# Side-chain changes in a minibinder against a Bacillales acetyltransferase

The target is an acetyltransferase from Bacillales, possibly one domain of a larger protein. Its site includes a helical patch bearing two phenylalanines, a loop leading into a lysine-rich helix, and neighbouring strands and loops.

Target sequence: MNNLFTIDCGDILLREFRIEDADAIYELTSQPEVYFFLPDWRSTKEQRLNWVTNYEIPDNKKFLLAVPNISGANYLKLGIILKETGEFIGFCNTGIKEELSEPNREVVYAISKQYSSRGYTTKAVKGLIKYLFENTEVELLNTVVLPHNLGSNKVIQKCGFRINGEIEIEDQTHYHYTLNKEDWKGKNNH

Starting binder, 89 residues: MTDEEKLLKELKVLKIDPSLGVISQENLEAGFDLVEELGYDPEDVSVALNWIKDEDNPGVKANLFLPDNDIDDPPSIFLPKEEFEELQQ

Backbone model:
Amino acid sequence: MNNLFTIDCGDILLREFRIEDADAIYELTSQPEVYFFLPDWRSTKEQRLNWVTNYEIPDNKKFLLAVPNISGANYLKLGIILKETGEFIGFCNTGIKEELSEPNREVVYAISKQYSSRGYTTKAVKGLIKYLFENTEVELLNTVVLPHNLGSNKVIQKCGFRINGEIEIEDQTHYHYTLNKEDWKGKNNH
Amino acid sequence: MTDEEKLLKELKVLKIDPSLGVISQENLEAGFDLVEELGYDPEDVSVALNWIKDEDNPGVKANLFLPDNDIDDPPSIFLPKEEFEELQQ
Repeated sequence: MNNLFTIDCGDILLREFRIEDADAIYELTSQPEVYFFLPDWRSTKEQRLNWVTNYEIPDNKKFLLAVPNISGANYLKLGIILKETGEFIGFCNTGIKEELSEPNREVVYAISKQYSSRGYTTKAVKGLIKYLFENTEVELLNTVVLPHNLGSNKVIQKCGFRINGEIEIEDQTHYHYTLNKEDWKGKNNH
Repeated sequence: MTDEEKLLKELKVLKIDPSLGVISQENLEAGFDLVEELGYDPEDVSVALNWIKDEDNPGVKANLFLPDNDIDDPPSIFLPKEEFEELQQ
């Protein structure tokens, strides 16, 4: 419990999943906006508990042990936690997007609709970006977003990502966004 | 007319064609402007499109996600196939 990895993002923090988060993750991924855009996260309650307990928690530990050299690591899945209440309000993750050519490190996020108007998502994504660029060998981050997901397109653009083409995934066109470490560090120093 | 119905009606003019990925960068920015004109932050607005292949009434169901909606029952509009195809001119 006291040794969980965290990233401090101001009024929220990013934290490793723990077994007690399974119900909150289930409720989040049962919201229509979340499962319409992230259908692979949809589950039964029993599946979610199994995935958190037997896969996601152990794989988070493997990722963190591999830092700074994460080229062989799969994913890091973090809950977005509201500091004021301790409430689990979303997730913010990095993984490998197999549909993309290397380098294909991806960021993915979701937030409960109740909390979407507060700027928490942008803070969470920026916090994960900062961690990855400062603590690992990653030089390029990716995300894919359906064009009609206006909210996600706006958040990703606010985080400094740029459209770098389109990709077909499961017969749907997605915008392919990228963010280079050099551009992230600030252009005035280069 | 409710704000939801107005927004869904206005979004039809964006000529959404899922098979072609009609929402271009220009259309994406127009979508941001439209939702801002209607009083919403673009971060808080999304549309999910579901294709209905029903032989009797094919078309597209558009589900609208707004900050003040019921989380579990988003407002929706159905665009019959003929109406959606007219938007594709």

All structures and shifts in binding described here are computed predictions, unconfirmed by experiment. Each step changes the incumbent, the best design so far, and is judged against it.

## Step 1: Gly31 to serine, Val47 to arginine

With serine in place of Gly31 and arginine in place of Val47, the variant is predicted to be a far weaker binder. Val47, on the binder's first strand, forms a backbone hydrogen bond with target His148, while Gly31 in its second helix grazes target Leu150. The variant cannot be placed reliably on the target. Either larger side chain may crowd this region, and the starting design remains the incumbent.

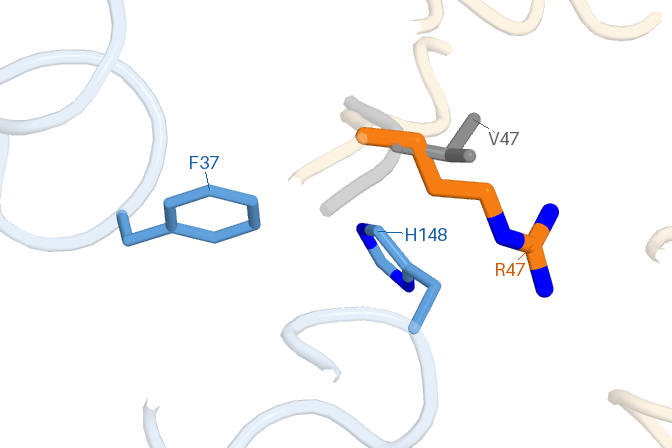
Arginine in place of Val47 near target Phe37 and His148, with the old side chain gray, the new one orange and target residues blue. The close-ups each come from a single predicted structure, whose polar contacts are dashed; the description keeps to bonds found in a majority of the models.

## Step 2: Pro42 to methionine, Ile71 to leucine, Asp72 to isoleucine

When methionine is put in place of Pro42, leucine in place of Ile71 and isoleucine in place of Asp72, binding is expected to weaken sharply. All three sit in binder loops: Pro42 rests on target Lys154, Ile71 on target Gln31 and Lys113, and Asp72 skims target Pro32. No convincing complex emerges, and the changes are dropped. Losing proline's rigidity is one possible cause.

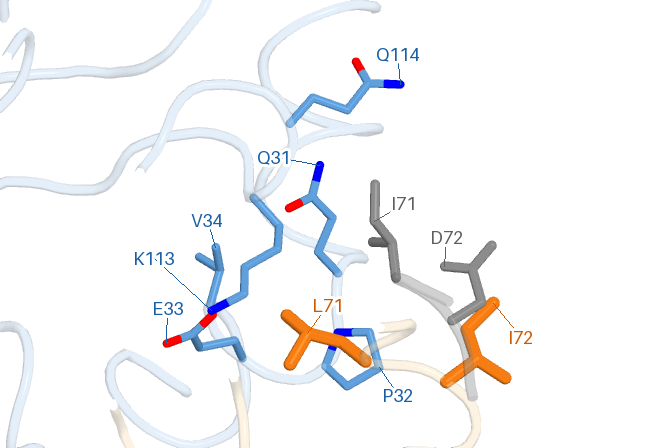
Leucine in place of Ile71 and isoleucine in place of Asp72, overlaid on the earlier pose near target Gln31, Pro32 and Lys113.

## Step 3: Leu20 to lysine, Val22 to glycine, Asn63 to tyrosine

For lysine in place of Leu20, glycine in place of Val22 and tyrosine in place of Asn63, the predicted direction of binding is steeply upward. The two loop positions previously make no lasting contact. Now both brush target Thr173, and the lysine approaches the oppositely charged target Glu168. On the binder's second strand, tyrosine meets target Phe36 as asparagine does, but offers a broader, aromatic surface.

Elsewhere, binder Glu10 and Leu14 settle against target Leu150, and binder Val47 against target His148. Binder Pro42 loses its backbone bond to target Gly151, and binder Glu43 its packing against target Lys158. No single change can take the credit, and all three carry forward.

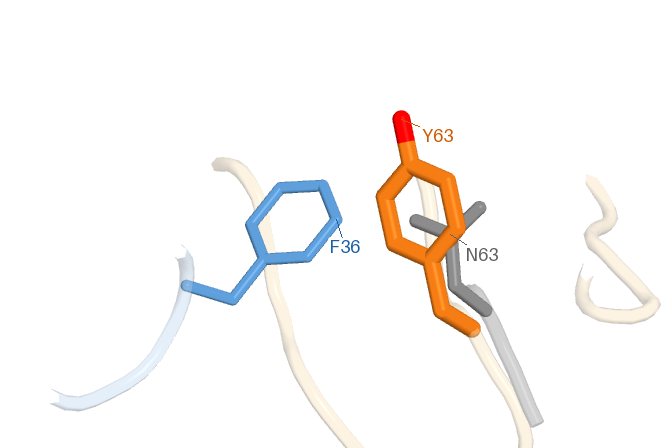
Tyrosine in place of Asn63 beside target Phe36.

## Step 4: Ser24 to aspartate, Leu66 to arginine

Aspartate in place of Ser24 and arginine in place of Leu66 make a much weaker predicted binder. Both sit in loops. Position 24 loses its backbone hydrogen bond to target Tyr175, while position 66 gains one to target Lys113. Binder Val47 also stops nestling against target His148. The losses seem to outweigh the gain, and the incumbent stays.

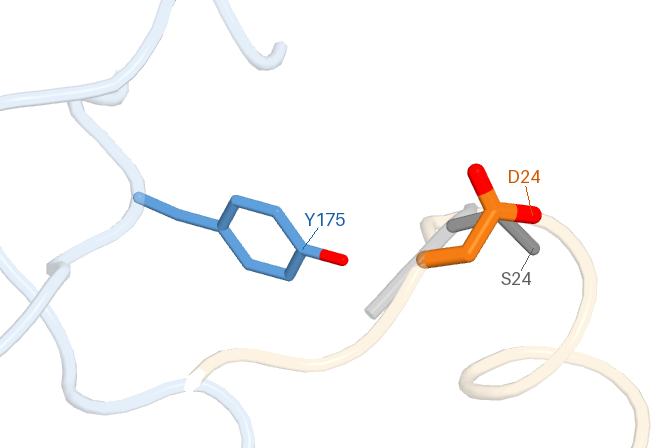
Aspartate in place of Ser24 beside target Tyr175.

## Step 5: Val47 to phenylalanine, Leu49 to glutamate, Pro67 to isoleucine

With phenylalanine in place of Val47, glutamate in place of Leu49 and isoleucine in place of Pro67, binding is expected to weaken greatly. Binder Val47 and Leu49 both lie against target His148, and the loop proline lightly touches target Lys113, Ser116 and Ser117. The variant finds no dependable binding position and is set aside. Added bulk or charge may disturb the strand's close fit.

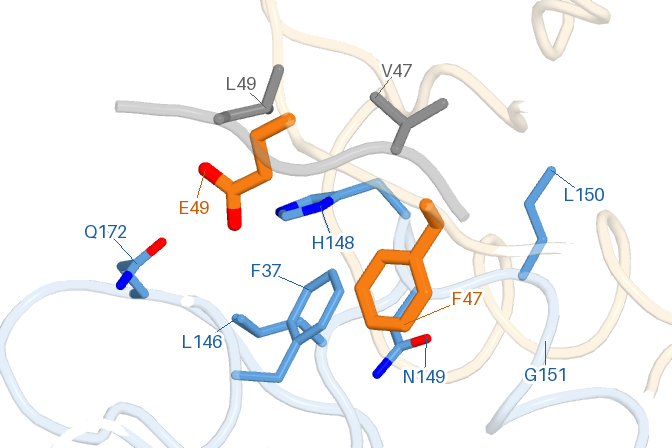
Phenylalanine in place of Val47 and glutamate in place of Leu49, overlaid on the earlier pose near target Phe37, His148 and Leu150.

## Step 6: Leu28 to phenylalanine, Glu43 to glutamine, Asp44 to serine

Phenylalanine in place of Leu28, glutamine in place of Glu43 and serine in place of Asp44 send predicted binding steeply downward. In the incumbent, the helical leucine lies against target Asn153 and Tyr175, the glutamate forms a salt bridge with target Lys158, and the aspartate hydrogen-bonds to target Lys113 and Ser117. The variant's placement is uncertain, and it is discarded. The ring may be too large, or the loop may miss its negative charges beside the lysines.

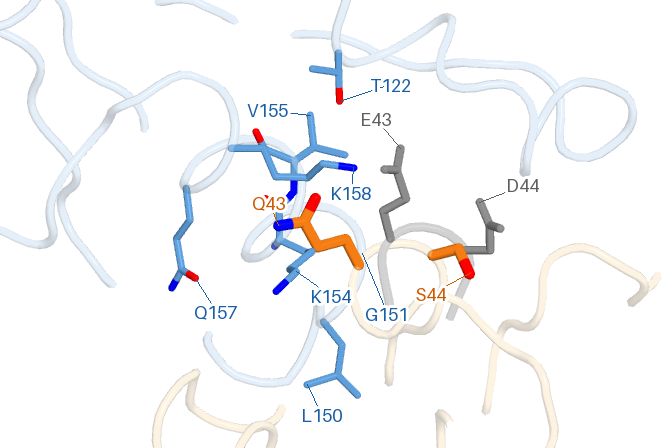
Glutamine in place of Glu43 and serine in place of Asp44, overlaid on the earlier pose near target Lys154, Val155 and Lys158.

## Step 7: Phe32 to isoleucine, Glu43 to alanine, Phe65 to leucine

A variant with isoleucine in place of Phe32, alanine in place of Glu43 and leucine in place of Phe65 is modelled as a far weaker binder. Binder Phe32 spans target Leu150, Asn153, Lys154 and Gln157, while binder Phe65 covers target Pro32, Glu33, Phe36 and Phe37. Removing both rings and a salt bridge plausibly strips away too much interface, though no trustworthy complex is available to check. The incumbent holds.

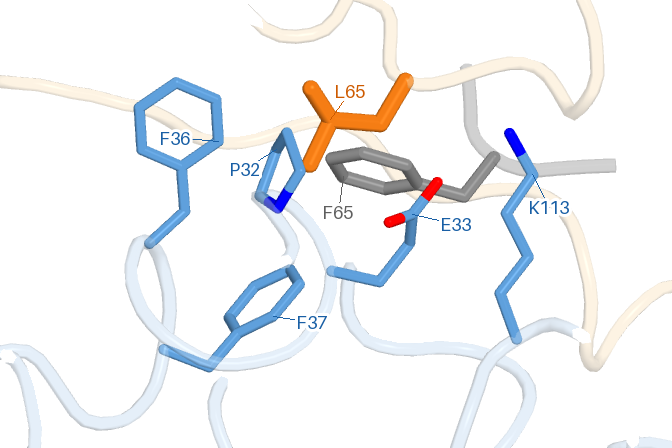
Leucine in place of Phe65 near target Pro32, Glu33, Phe36 and Phe37.

## Step 8: Gly21 and Ile23 to tyrosine

When tyrosine goes in place of both Gly21 and Ile23, binding is expected to weaken. In this binder loop, Ile23 leans on target Pro147 and bonds through its backbone to target Tyr175. Its replacement keeps only a glancing touch on Tyr175, and position 21 loses its faint contact with target Thr173. The rings apparently fit poorly, and neither is kept.

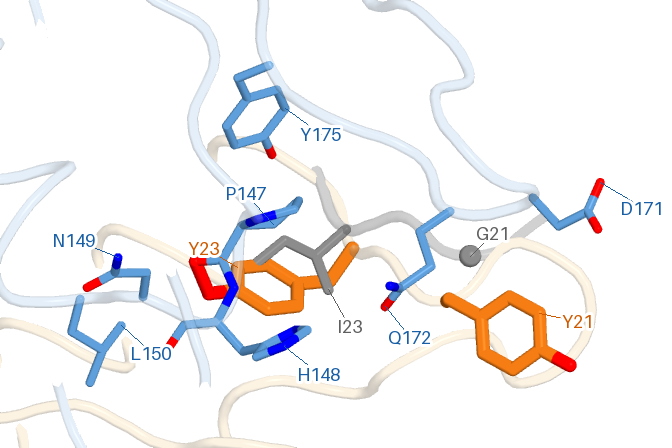
Tyrosines in place of Gly21 and Ile23 near target Pro147, His148 and Tyr175.

## Step 9: Ser46 to histidine, Phe65 to leucine, Pro67 to alanine

For histidine in place of Ser46, leucine in place of Phe65 and alanine in place of Pro67, computed binding heads sharply downward. Binder Ser46 tucks against target Phe37 and hydrogen-bonds to target Asn149 and the Gly151 backbone, a niche probably too tight for histidine. However, the binder also loses the Phe65 ring and a loop proline, and without a credible complex the causes stay entangled. The incumbent stands.

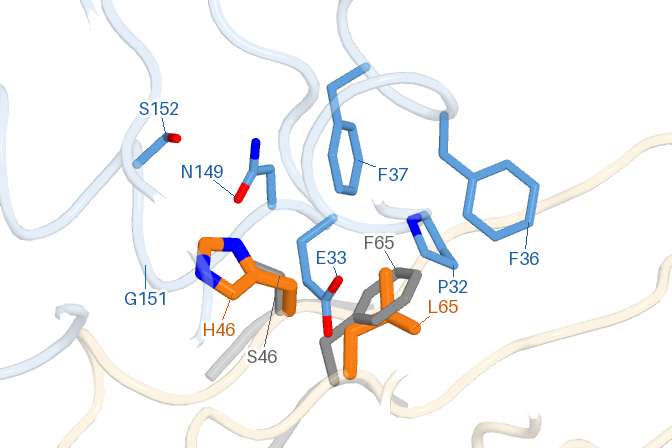
Histidine in place of Ser46 and leucine in place of Phe65 near target Phe36, Phe37, Asn149 and Gly151.

## Step 10: Glu10 to isoleucine, Tyr63 to phenylalanine

With isoleucine in place of Glu10 and phenylalanine in place of Tyr63, the variant is a stronger predicted binder. Position 10, in the first helix, now only grazes target Leu150, and position 63 loses steady contact with target Phe36, so the local contacts do not explain the gain. A new hydrogen bond from binder Trp51 to target Gln172 may contribute. This variant becomes the incumbent.

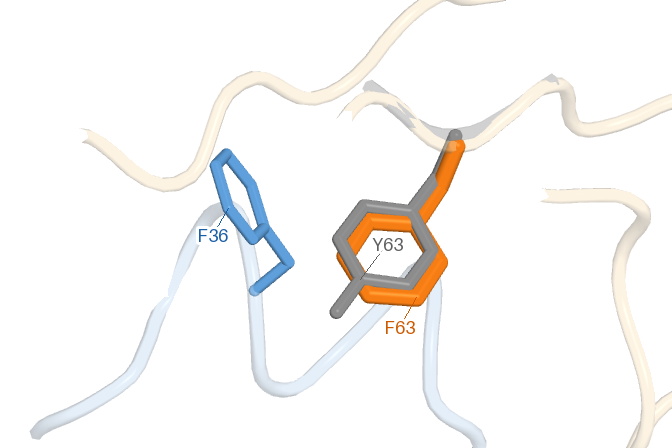
Phenylalanine in place of Tyr63 near target Phe36.

## Step 11: Ser19 to proline, Gln25 to glutamate, Phe63 to tyrosine

With proline in place of Ser19, glutamate in place of Gln25 and tyrosine in place of Phe63, binding is expected to persist about unchanged. Loop position 19 trades a light touch on target Asp171 for a backbone hydrogen bond to target Gln172. Position 25 still meets target Ile163, and the tyrosine regains target Phe36. Extra contacts need not bring a net benefit, and the incumbent remains.

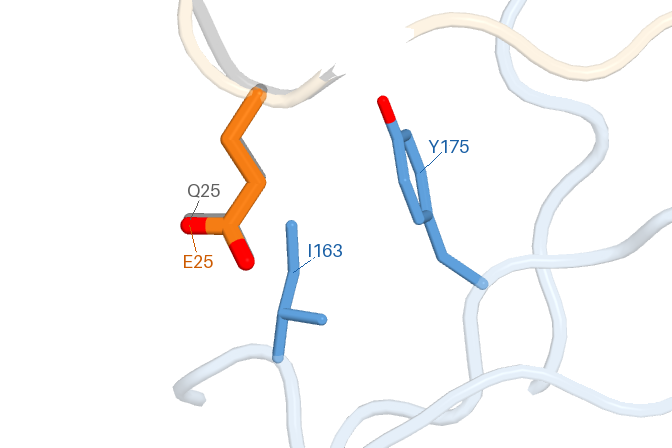
Glutamate in place of Gln25 near target Ile163 and Tyr175.

## Step 12: Gly21 and Leu49 to alanine

Alanine in place of both Gly21 and Leu49 moves predicted binding downward. Position 21 stays peripheral, but at 49 a methyl group scarcely reaches target His148, which the leucine covers. Binder Trp51 also loses its bond to target Gln172, although binder Lys20 gains a backbone bond to target Thr173. Reduced packing is a likely cause, and neither change is retained.

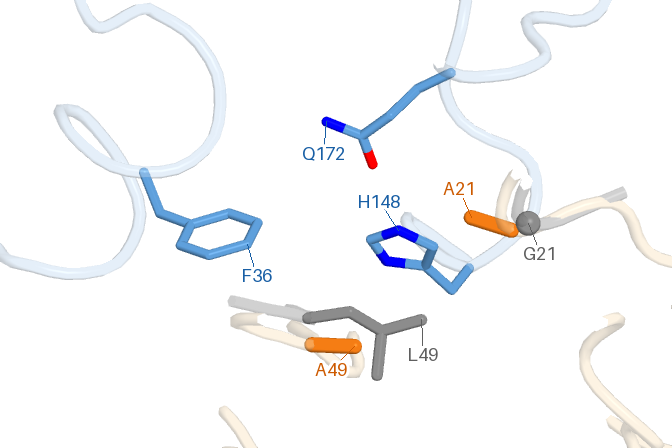
Alanines in place of Gly21 and Leu49 near target Phe36, His148 and Gln172.

## Step 13: Ala48 to glycine, Lys53 to tyrosine

Glycine in place of Ala48 and tyrosine in place of Lys53 give a binder predicted to be about as effective as the incumbent, which stays. On the first strand, alanine's methyl group rests on target Phe36, whereas glycine only skims it. Loop position 53 makes no lasting contact in either form. The methyl group therefore appears to contribute little.

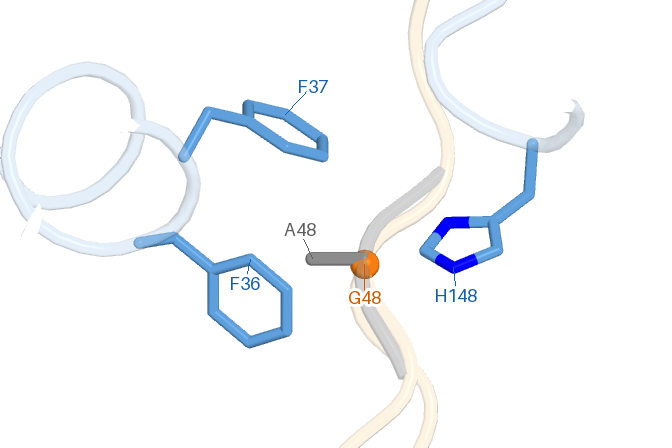
Glycine in place of Ala48 near target Phe36, Phe37 and His148.

## Step 14: Lys20 to leucine, Pro42 to phenylalanine, Pro74 to isoleucine

When leucine is put in place of Lys20, phenylalanine in place of Pro42 and isoleucine in place of Pro74, binding is expected to weaken. The incumbent's Lys20 forms a salt bridge with target Glu168. Leucine keeps the backbone bond to target Thr173 but cannot pair charges. Position 42 still meets target Lys154, position 74 engages target Pro32 more fully, and contacts around target Lys113 reshuffle. The lost charge or looser loops could be responsible, and the variant is dropped.

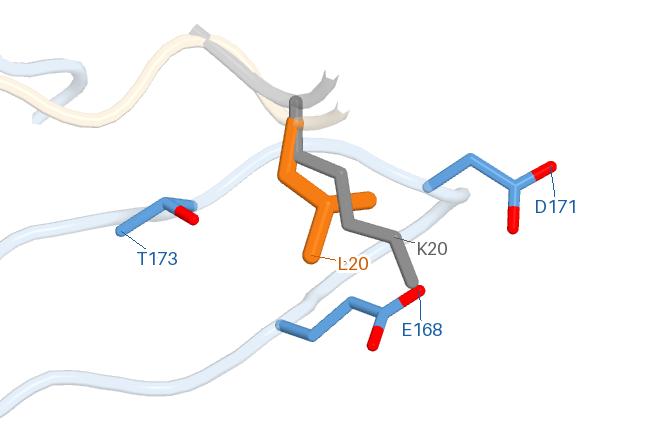
Leucine in place of Lys20 near target Glu168, Asp171 and Thr173.

## Step 15: Phe32 to tryptophan, Glu43 to tyrosine, Ile71 to threonine

For tryptophan in place of Phe32, tyrosine in place of Glu43 and threonine in place of Ile71, predicted binding stays roughly level. Tryptophan keeps most of the ring's contacts and hydrogen-bonds to the backbone of target Leu150. Tyrosine lies along target Lys158 without the salt bridge, and threonine keeps target Lys113 but loses Gln31. Binder Lys20 gains a salt bridge to target Asp171, while binder Asp44 loses its hydrogen bonds. Gains and losses seem to cancel, leaving the incumbent in place.

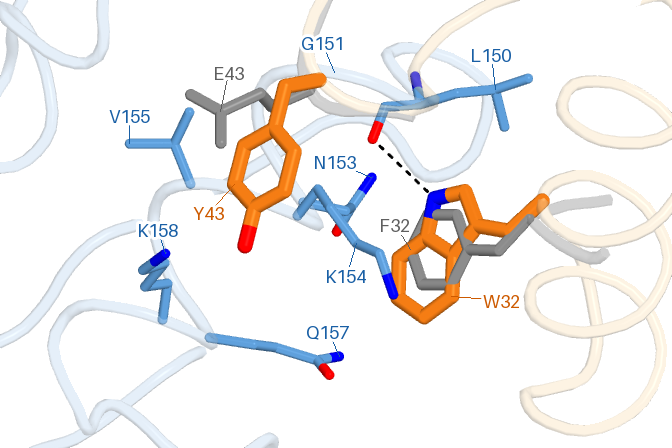
Tryptophan in place of Phe32 and tyrosine in place of Glu43 near target Leu150, Lys154 and Lys158.

## Step 16: Ile23 to valine, Gln25 to glutamate, Phe63 to tyrosine

With valine in place of Ile23, glutamate in place of Gln25 and tyrosine in place of Phe63, the variant is predicted to bind about equally well. Valine, branched like isoleucine, preserves the contacts with target Pro147 and Tyr175 but gives up target His148, which binder Leu14 now reaches. Glutamate keeps target Ile163, and tyrosine again meets target Phe36. These conservative changes are not carried forward.

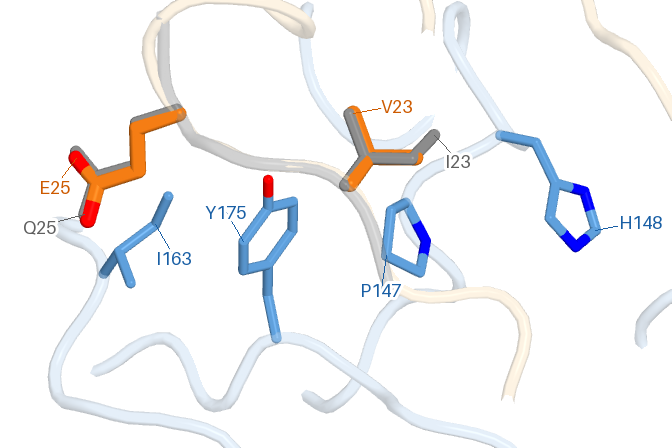
Valine in place of Ile23 and glutamate in place of Gln25 near target Pro147, His148, Ile163 and Tyr175.

## The resulting design

The best design is the one from step 10, predicted to bind far more strongly than the start. It has isoleucine in place of Glu10, lysine in place of Leu20, glycine in place of Val22 and phenylalanine in place of Asn63.

Final sequence: MTDEEKLLKILKVLKIDPSKGGISQENLEAGFDLVEELGYDPEDVSVALNWIKDEDNPGVKAFLFLPDNDIDDPPSIFLPKEEFEELQQ

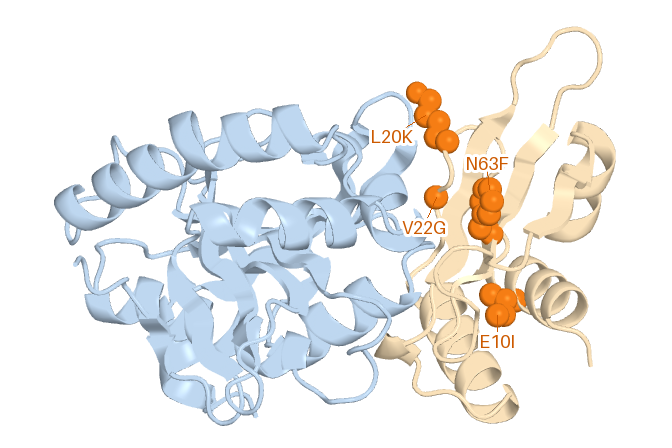
The final complex, with the target pale blue, the binder pale orange and side chains that differ from the start as orange spheres.

## What this target wants

Because every step combines changes, preferences at single positions are inferences. The predictions favor a binder strand fitted closely to target His148 through Gly151, with a small hydrogen-bonding Ser46, a compact Val47 and a leucine-sized hydrophobic residue at 49. They also favor aromatic rings at binder position 32, against the target's Lys154 helix, and at 65, against target Pro32 and Phe37.

Around that core, the favored binder has a positive charge at 20 near target Glu168, glycine at 22, a branched aliphatic residue at 23, and Ser24 and Leu28 against target Tyr175. Its Pro42, Glu43 and Asp44 loop suits the target's lysines, although tyrosine at 43 is tolerated alongside other changes. Binder positions 25, 48, 53 and 63 allow some latitude.

The predictions argue against adding bulk at binder positions 23, 46 or 47, trimming the side chains at 32, 49 or 65, and removing both acidic residues at 43 and 44 together.